The target is a bacterial ketopantoate reductase C-terminal domain-containing protein.

Target sequence: MKILKNPFWEKFLLISAFSGVGAVTRVPIGIIRSFPETRKLLNDAMKEVMQVANARGVNLDQISLKKTWDFFDNLPPQGTASMQRDIMDGKPSELESQTGTIVRYGKESNVPTPINTFIYNSLLPVEKIARGLLNIAG

Starting nanobody, numbered sequentially along its chain: QVKLEESGGGLVQAGGSLRLSCAASGSTFSDIDMGWFRQAPGKEREFVADISSSGSIKYYADSVKGRFTIYRDNYKNTVYLQMNSLKPEDTAVYYCNAWDVLTSKDYWGQGTQVTVSS

Predicted starting complex, target first:
Amino acid sequence: MKILKNPFWEKFLLISAFSGVGAVTRVPIGIIRSFPETRKLLNDAMKEVMQVANARGVNLDQISLKKTWDFFDNLPPQGTASMQRDIMDGKPSELESQTGTIVRYGKESNVPTPINTFIYNSLLPVEKIARGLLNIAG
Amino acid sequence: QVKLEESGGGLVQAGGSLRLSCAASGSTFSDIDMGWFRQAPGKEREFVADISSSGSIKYYADSVKGRFTIYRDNYKNTVYLQMNSLKPEDTAVYYCNAWDVLTSKDYWGQGTQVTVSS
């Protein structure tokens, strides 16, 4: 098994949470960070990623979370994640490698990830349709 | 403005326990992530534990995992740190931190001394 370093997990914290929340809300970072409900959703999605990282031996902490928020608060307000854009366009996305990774690692480490699991489950049908694995016509 | 008042510090022998408390006022407690940091003499302030505004997401530094427990009582506007199996290296001033996720603003208490003797 490949051992992942803190710089990877710091980038992954940012990318996976933003991608997941962006994909289910379908709005850019400017809305996500400004609307109290989605700002709290993004925060708690990131905290789940941090719990999973720590269960796997990677030290992410409150400093990592605050750095990530500084990044989000300084992004152009129209910013969107690539997984979010792919899902909105009906294209195959990185759902499995991003949100799916958090859910899988959470199960393996006995760490609850209810927010990321909800996001993953909610997006999985449209991901399968985009990949030709599920027929919308029923 | 959020104001934080820590209590519960003191002197304890190694292997002992203490419970720190931090009462918050001046904001809606349910929208505030709460946590604990500590600073030993000559060292930088380091993260100890954090709890989400809902109380459902908790996070600990590796050095305290399994020994310390963070929890909050939103009715009393108070966060707690139960510290068990204390070691001399836990000796530090412990600071309560409130982080308002909506504004990304930090608030800090004055600190409470915890001293663990051999």

All structures and outcomes described here are computed predictions, not laboratory measurements.

## Trial 1: Y59V

What happens when Y59V shrinks a tyrosine in the binder's CDR2? The mutation is predicted to stabilize the complex, and this design becomes the current lead. Tyr59 hydrogen-bonds to target Asn54 and the backbone of target Leu60, whereas valine rests against target Met50. Binder Asp33 and Ser52 also settle against target Lys47, so closer packing may outweigh the lost bonds.

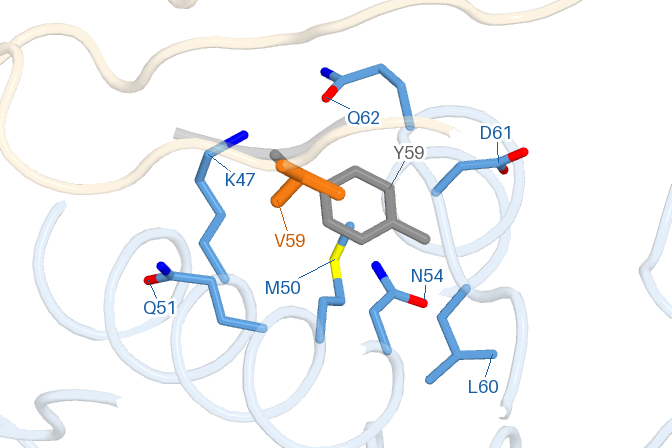
Y59V near target Lys47, Met50, Asn54 and Leu60, with the old side chain gray, the new one orange and target residues blue. Each close-up shows one of several predicted models, with close polar atoms joined by dashes; the text goes by what most predictions agree on, which may be fewer bonds.

## Trial 2: W99H and L102R

How does the binder respond to W99H and L102R in CDR3? It is expected to be a far weaker binder. In the current lead, Trp99 lies against target Lys66 and Trp69, and Leu102 against target Pro36. More polar replacements may suit these surfaces poorly, but the variant cannot be placed reliably, and neither mutation can be blamed alone.

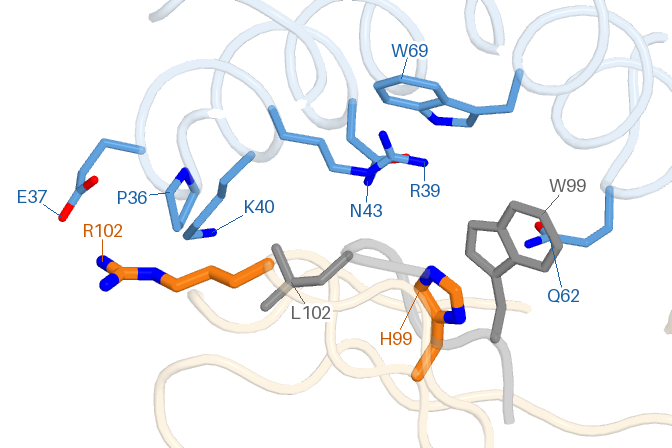
W99H and L102R, with target Pro36, Arg39 and Trp69.

## Trial 3: S104Q

What does a longer polar side chain, S104Q, do in CDR3? The change is computed to be unfavorable. Binder Ser104 hydrogen-bonds to target Arg39 and Asp73, while glutamine keeps only the bond to Asp73. The backbone of binder Leu102 also loses its bond to that arginine, suggesting that the cost lies there.

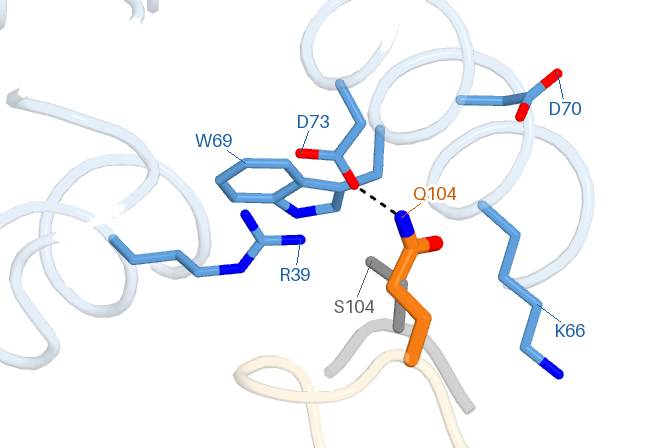
S104Q beside target Arg39, Trp69 and Asp73.

## Trial 4: S54G

Does removing a CDR2 side chain through S54G matter? Predicted binding stays about the same, and the mutation is not kept. Neither serine nor glycine at this position engages the target consistently, which fits the neutral result.

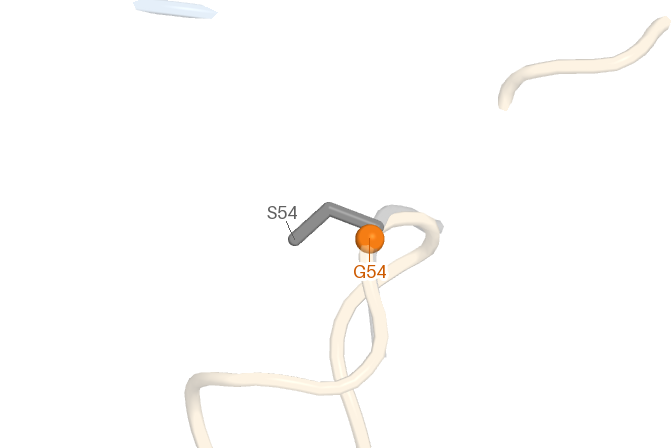
S54G, with no target residue near enough to draw.

## Trial 5: G55F and S104Q

What if G55F in CDR2 accompanies S104Q? The pair gives a better predicted binder, and both mutations enter the current lead. Binder Gly55 has no lasting contact, but Phe55 lies against target Leu41, Asp44 and Ile115. Its backbone hydrogen-bonds to that aspartate, as does binder Ser52.

Binder Gln104 again bonds to target Asp73 without Arg39. Because S104Q alone is unfavorable in the same background, the gain probably comes from the phenyl ring covering a hydrophobic patch.

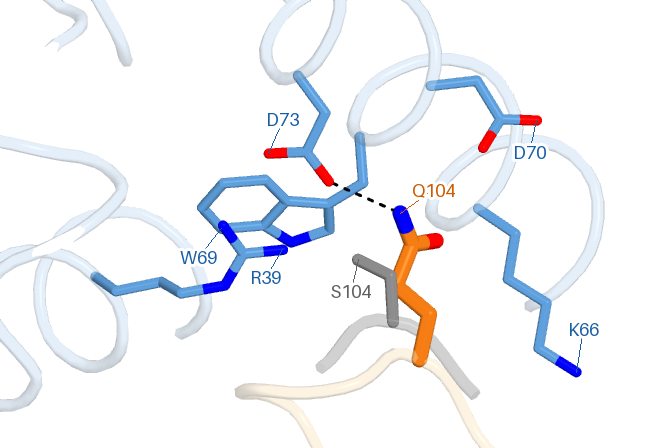
The S104Q half of the pair, with target Arg39, Trp69 and Asp73.

## Trial 6: F55Y and L102N

How do F55Y and L102N, both adding polarity, fare together? They are predicted to destabilize the complex. Binder Tyr55 keeps the phenylalanine's contacts, while Asn102 only grazes target Pro36 and Arg39. Losing leucine's fit against the proline is a plausible cause, although the added tyrosine hydroxyl may also contribute.

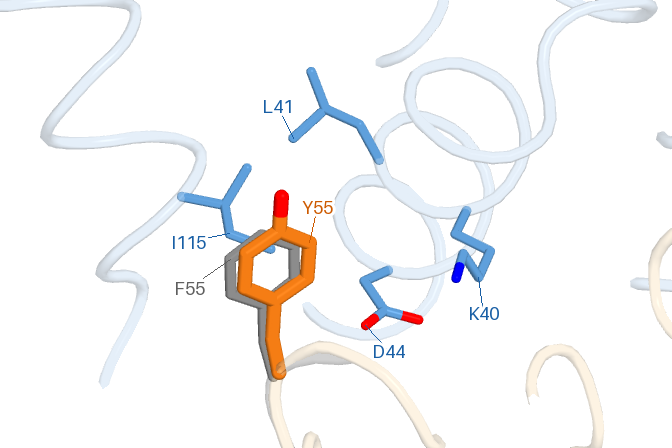
F55Y beside target Leu41, Asp44 and Ile115.

## Trial 7: F55L and D106Y

What follows when F55L removes a ring from CDR2 and D106Y adds one to CDR3? The result is a much poorer predicted binder. Binder Leu55 fails to hold the patch at target Leu41 and Ile115. Binder Tyr106 leans on target Gln62 and Lys66 but cannot make aspartate's salt bridge to the lysine. Either loss could matter.

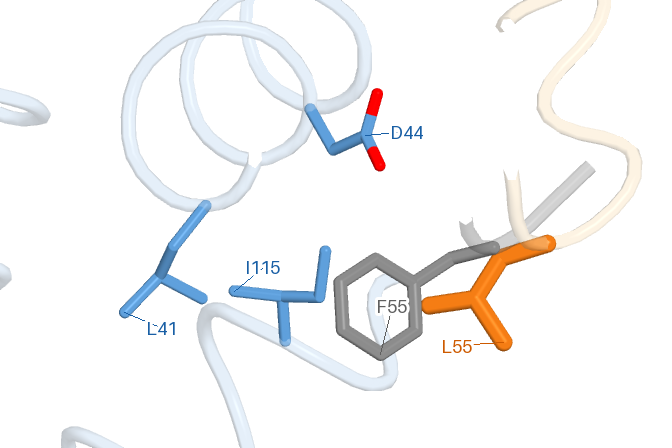
F55L, with target Leu41, Asp44 and Ile115.

## Trial 8: F55T and K58T

What do two CDR2 threonines, F55T and K58T, bring? The combination is computed to be strongly unfavorable. Binder Thr55 hydrogen-bonds to target Asp44 but gives up the ring's packing, while binder position 58 keeps its backbone bond to target Gln51. The contacts point toward position 55, though the pair does not isolate it.

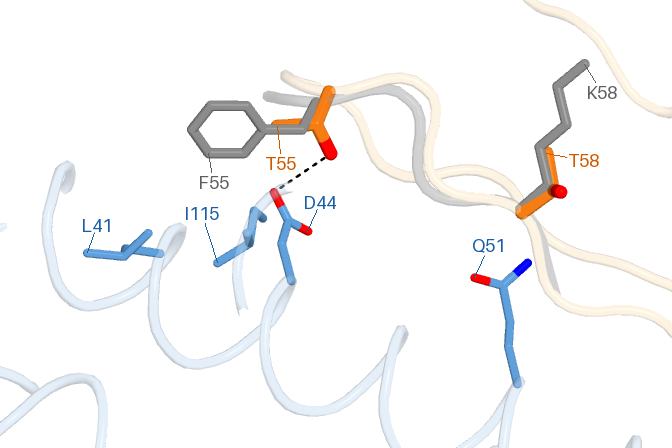
F55T and K58T near target Leu41, Asp44, Gln51 and Ile115.

## Trial 9: L102M

How does methionine compare with leucine in L102M? The swap is computed to be roughly neutral, so the current lead keeps Leu102. Methionine preserves the contact with target Pro36 and also reaches target Arg39. Another nonpolar side chain of similar size appears to serve about as well.

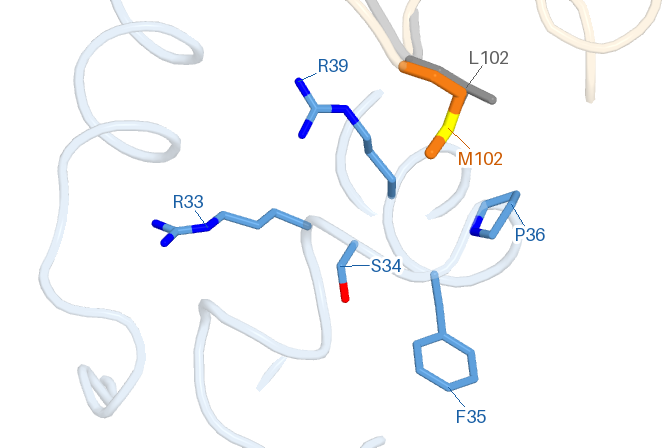
L102M beside target Pro36 and Arg39.

## Trial 10: D50G

What happens when D50G removes an acidic side chain from CDR2? The mutation is predicted to destabilize the complex severely. Binder Asp50 forms a salt bridge with target Lys47 and a hydrogen bond with target Gln62. With glycine, no dependable bound arrangement emerges, which suggests that the aspartate helps anchor the nanobody.

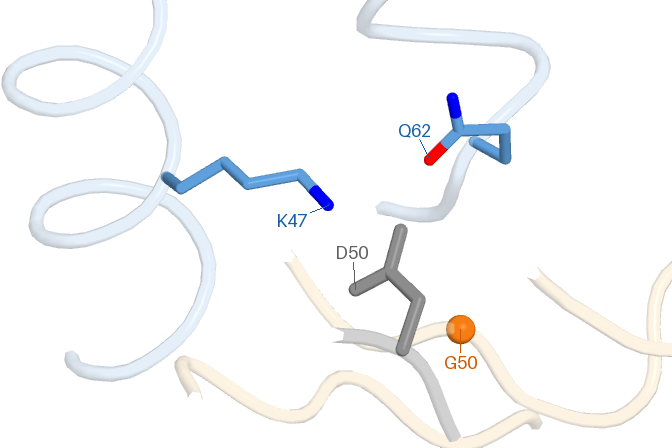
D50G, with target Lys47 and Gln62.

## Trial 11: S52N

How much difference does S52N make, exchanging a CDR2 hydroxyl for an amide? This variant is expected to be a much weaker binder. Asparagine still hydrogen-bonds to target Asp44, but binder Phe55 loses its backbone bond to that residue and its contact with target Leu41. The extra bulk probably shifts the loop, so a mutation can preserve its own bond while disturbing a neighbor's.

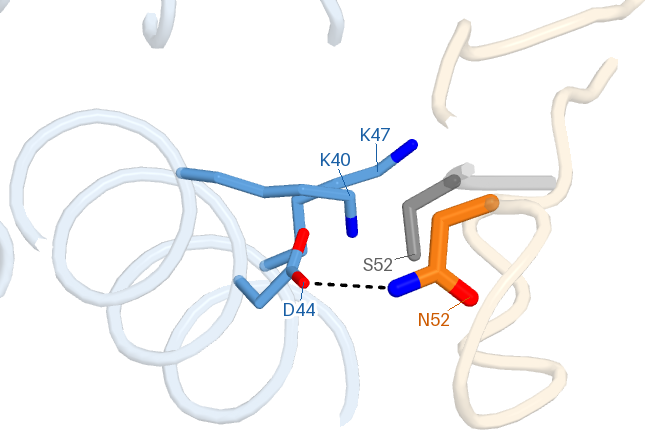
S52N among target Lys40, Asp44 and Lys47.

## Trial 12: S53P and Q104Y

What comes of pairing S53P in CDR2 with Q104Y in CDR3? Together they make a far poorer predicted binder. In the current lead, Ser53 only brushes target Lys40, and Gln104 hydrogen-bonds to target Asp73. Proline could distort its loop or tyrosine could crowd its surroundings, but the variant's placement is too uncertain to tell.

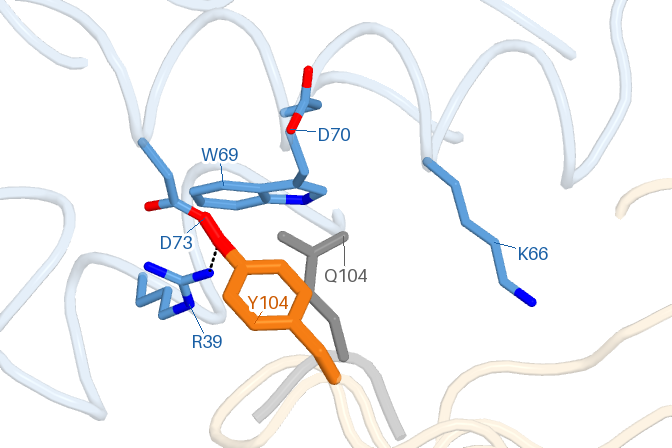
Q104Y near target Arg39, Trp69 and Asp73.

## Trial 13: L102D

What does L102D do by placing a negative charge in CDR3? It is computed to be unfavorable. Binder Asp102 gains a salt bridge with target Arg39 but gives up leucine's packing against target Pro36. The backbone bond from binder Ser30 to target Lys40 also disappears. Charged groups must shed water to pair, and this new pair apparently does not repay the losses.

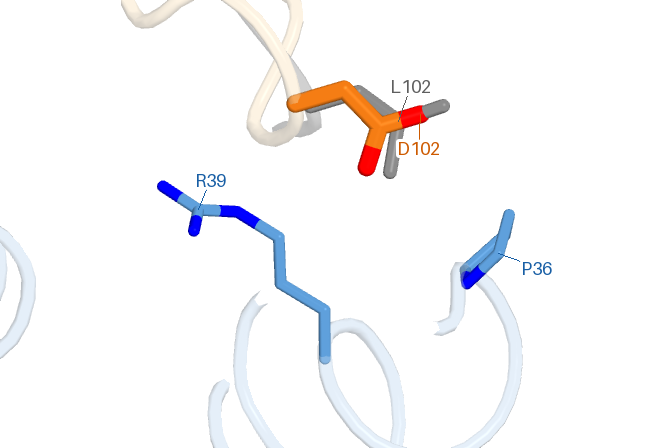
L102D, with target Pro36 and Arg39.

## Trial 14: D33V

What if D33V makes an acidic CDR1 position nonpolar? A much weaker binder is expected. Binder Asp33 sits near the like charge of target Asp44, yet it hydrogen-bonds to target Asn43 and forms a salt bridge with target Lys47. Valine makes only glancing contacts, and binder Phe55 slips off target Leu41. The aspartate's attractions seem to outweigh any repulsion.

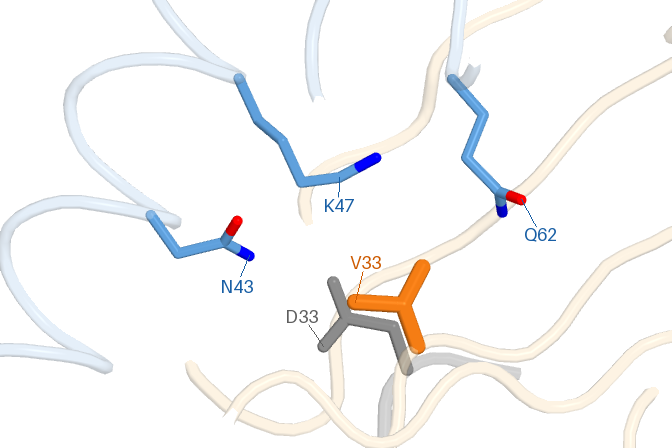
D33V near target Asn43, Lys47 and Gln62.

## Trial 15: K58H and D106E

How do K58H in CDR2 and D106E in CDR3 affect the binder? They are predicted to destabilize the complex. Binder His58 retains the backbone bond to target Gln51, and Glu106 retains the salt bridge with target Lys66. Binder Ser30 loses its backbone bond to target Lys40, but the contacts at the mutated sites do not explain the result.

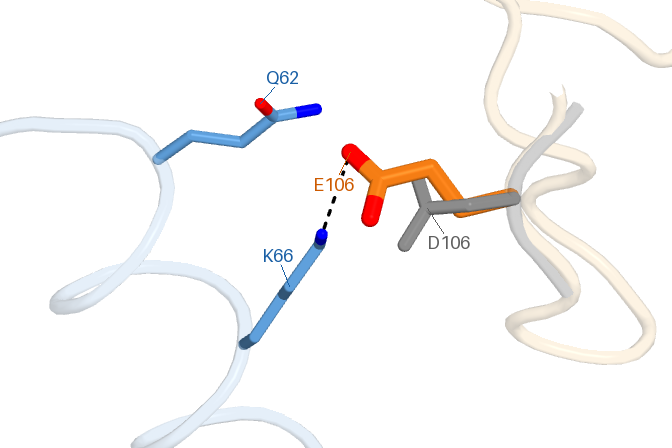
D106E beside target Gln62 and Lys66.

## Trial 16: W99A

What happens when W99A cuts a CDR3 tryptophan down to a methyl group? Predicted binding is essentially unchanged, and Trp99 stays in the current lead. Alanine loses the ring's contacts with target Leu65, Lys66 and Trp69. Meanwhile, binder Gln104 trades its bond to target Asp73 for packing against Trp69, and binder Val101 meets target Lys40. These adjustments may compensate.

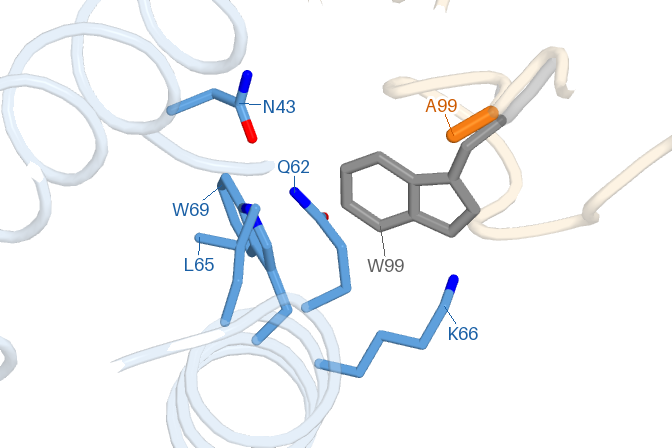
W99A, with target Leu65, Lys66 and Trp69.

## Trial 17: F55D

How does a carboxylate fare in place of the CDR2 ring, as in F55D? The mutation is computed to be highly unfavorable. Binder Asp55 keeps none of phenylalanine's contacts with target Leu41, Asp44 and Ile115, and binder Ser52 loses its bond to Asp44. A negative charge is probably ill suited to a hydrophobic patch bordered by another acid.

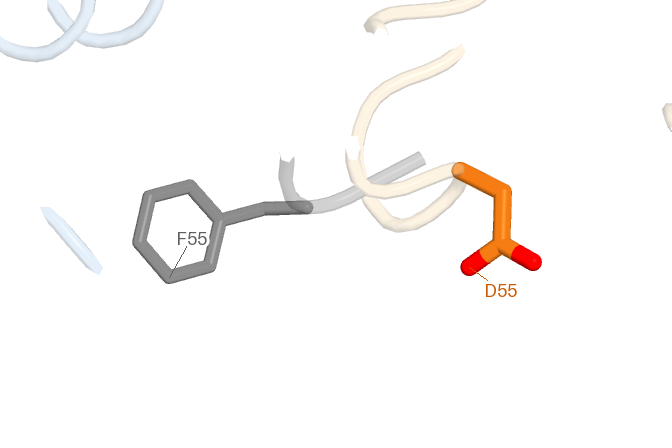
F55D, with the old binder overlaid on the new pose and no target residue near enough to draw.

## Trial 18: S54G

What does S54G do now that binder Phe55 is its neighbor? It is predicted to stabilize the complex and joins the current lead. Serine and glycine both merely skim target Lys40 and Asp44, so local contacts do not explain the gain. Elsewhere, binder Val59 meets target Gln51, while binder Ile57 leaves target Glu48. Glycine's flexibility may help the loop accommodate Phe55, which would fit its neutral showing before that ring is present.

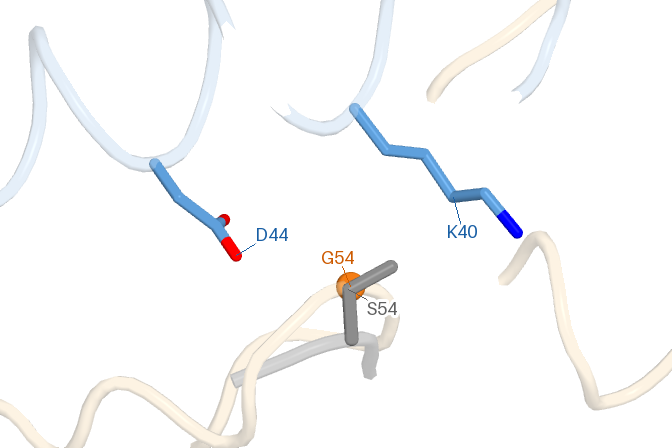
S54G beside target Lys40 and Asp44.

## The resulting design

The best design carries S54G, G55F, Y59V and S104Q. It is expected to be a far stronger binder than the starting nanobody, and its interface is predicted with confidence.

Final sequence: QVKLEESGGGLVQAGGSLRLSCAASGSTFSDIDMGWFRQAPGKEREFVADISSGFSIKVYADSVKGRFTIYRDNYKNTVYLQMNSLKPEDTAVYYCNAWDVLTQKDYWGQGTQVTVSS

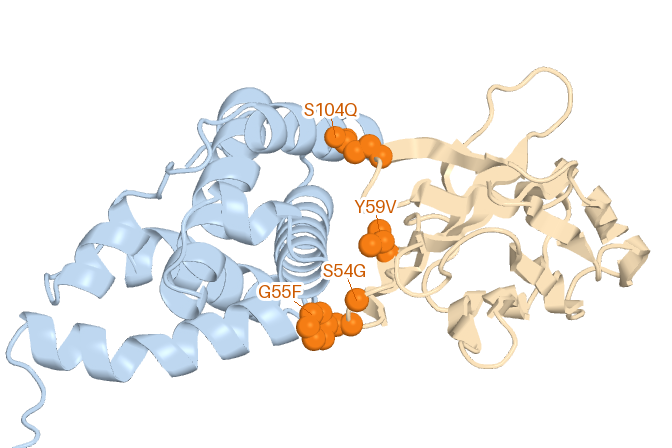
The whole final complex, with the target pale blue, the binder pale orange and side chains that differ from the start as orange spheres.

Against this target, the predictions favor aspartates at binder positions 33 and 50 to pair with target Lys47, and phenylalanine at 55 to cover target Leu41 and Ile115. Around that ring they favor small binder residues, with Ser52 bonding to target Asp44 and glycine at 54, along with valine over tyrosine at 59.

In CDR3, they favor leucine or methionine at 102 against target Pro36. Binder Asp106 pairs with target Lys66 and seems worth keeping, though it is never changed alone. Trp99 can give way to alanine, and Gln104 is carried along without evidence of a benefit of its own.

The predictions disfavor removing either acid that faces target Lys47, enlarging binder Ser52 to asparagine, or putting aspartate at binder positions 55 or 102, even where a new salt bridge forms.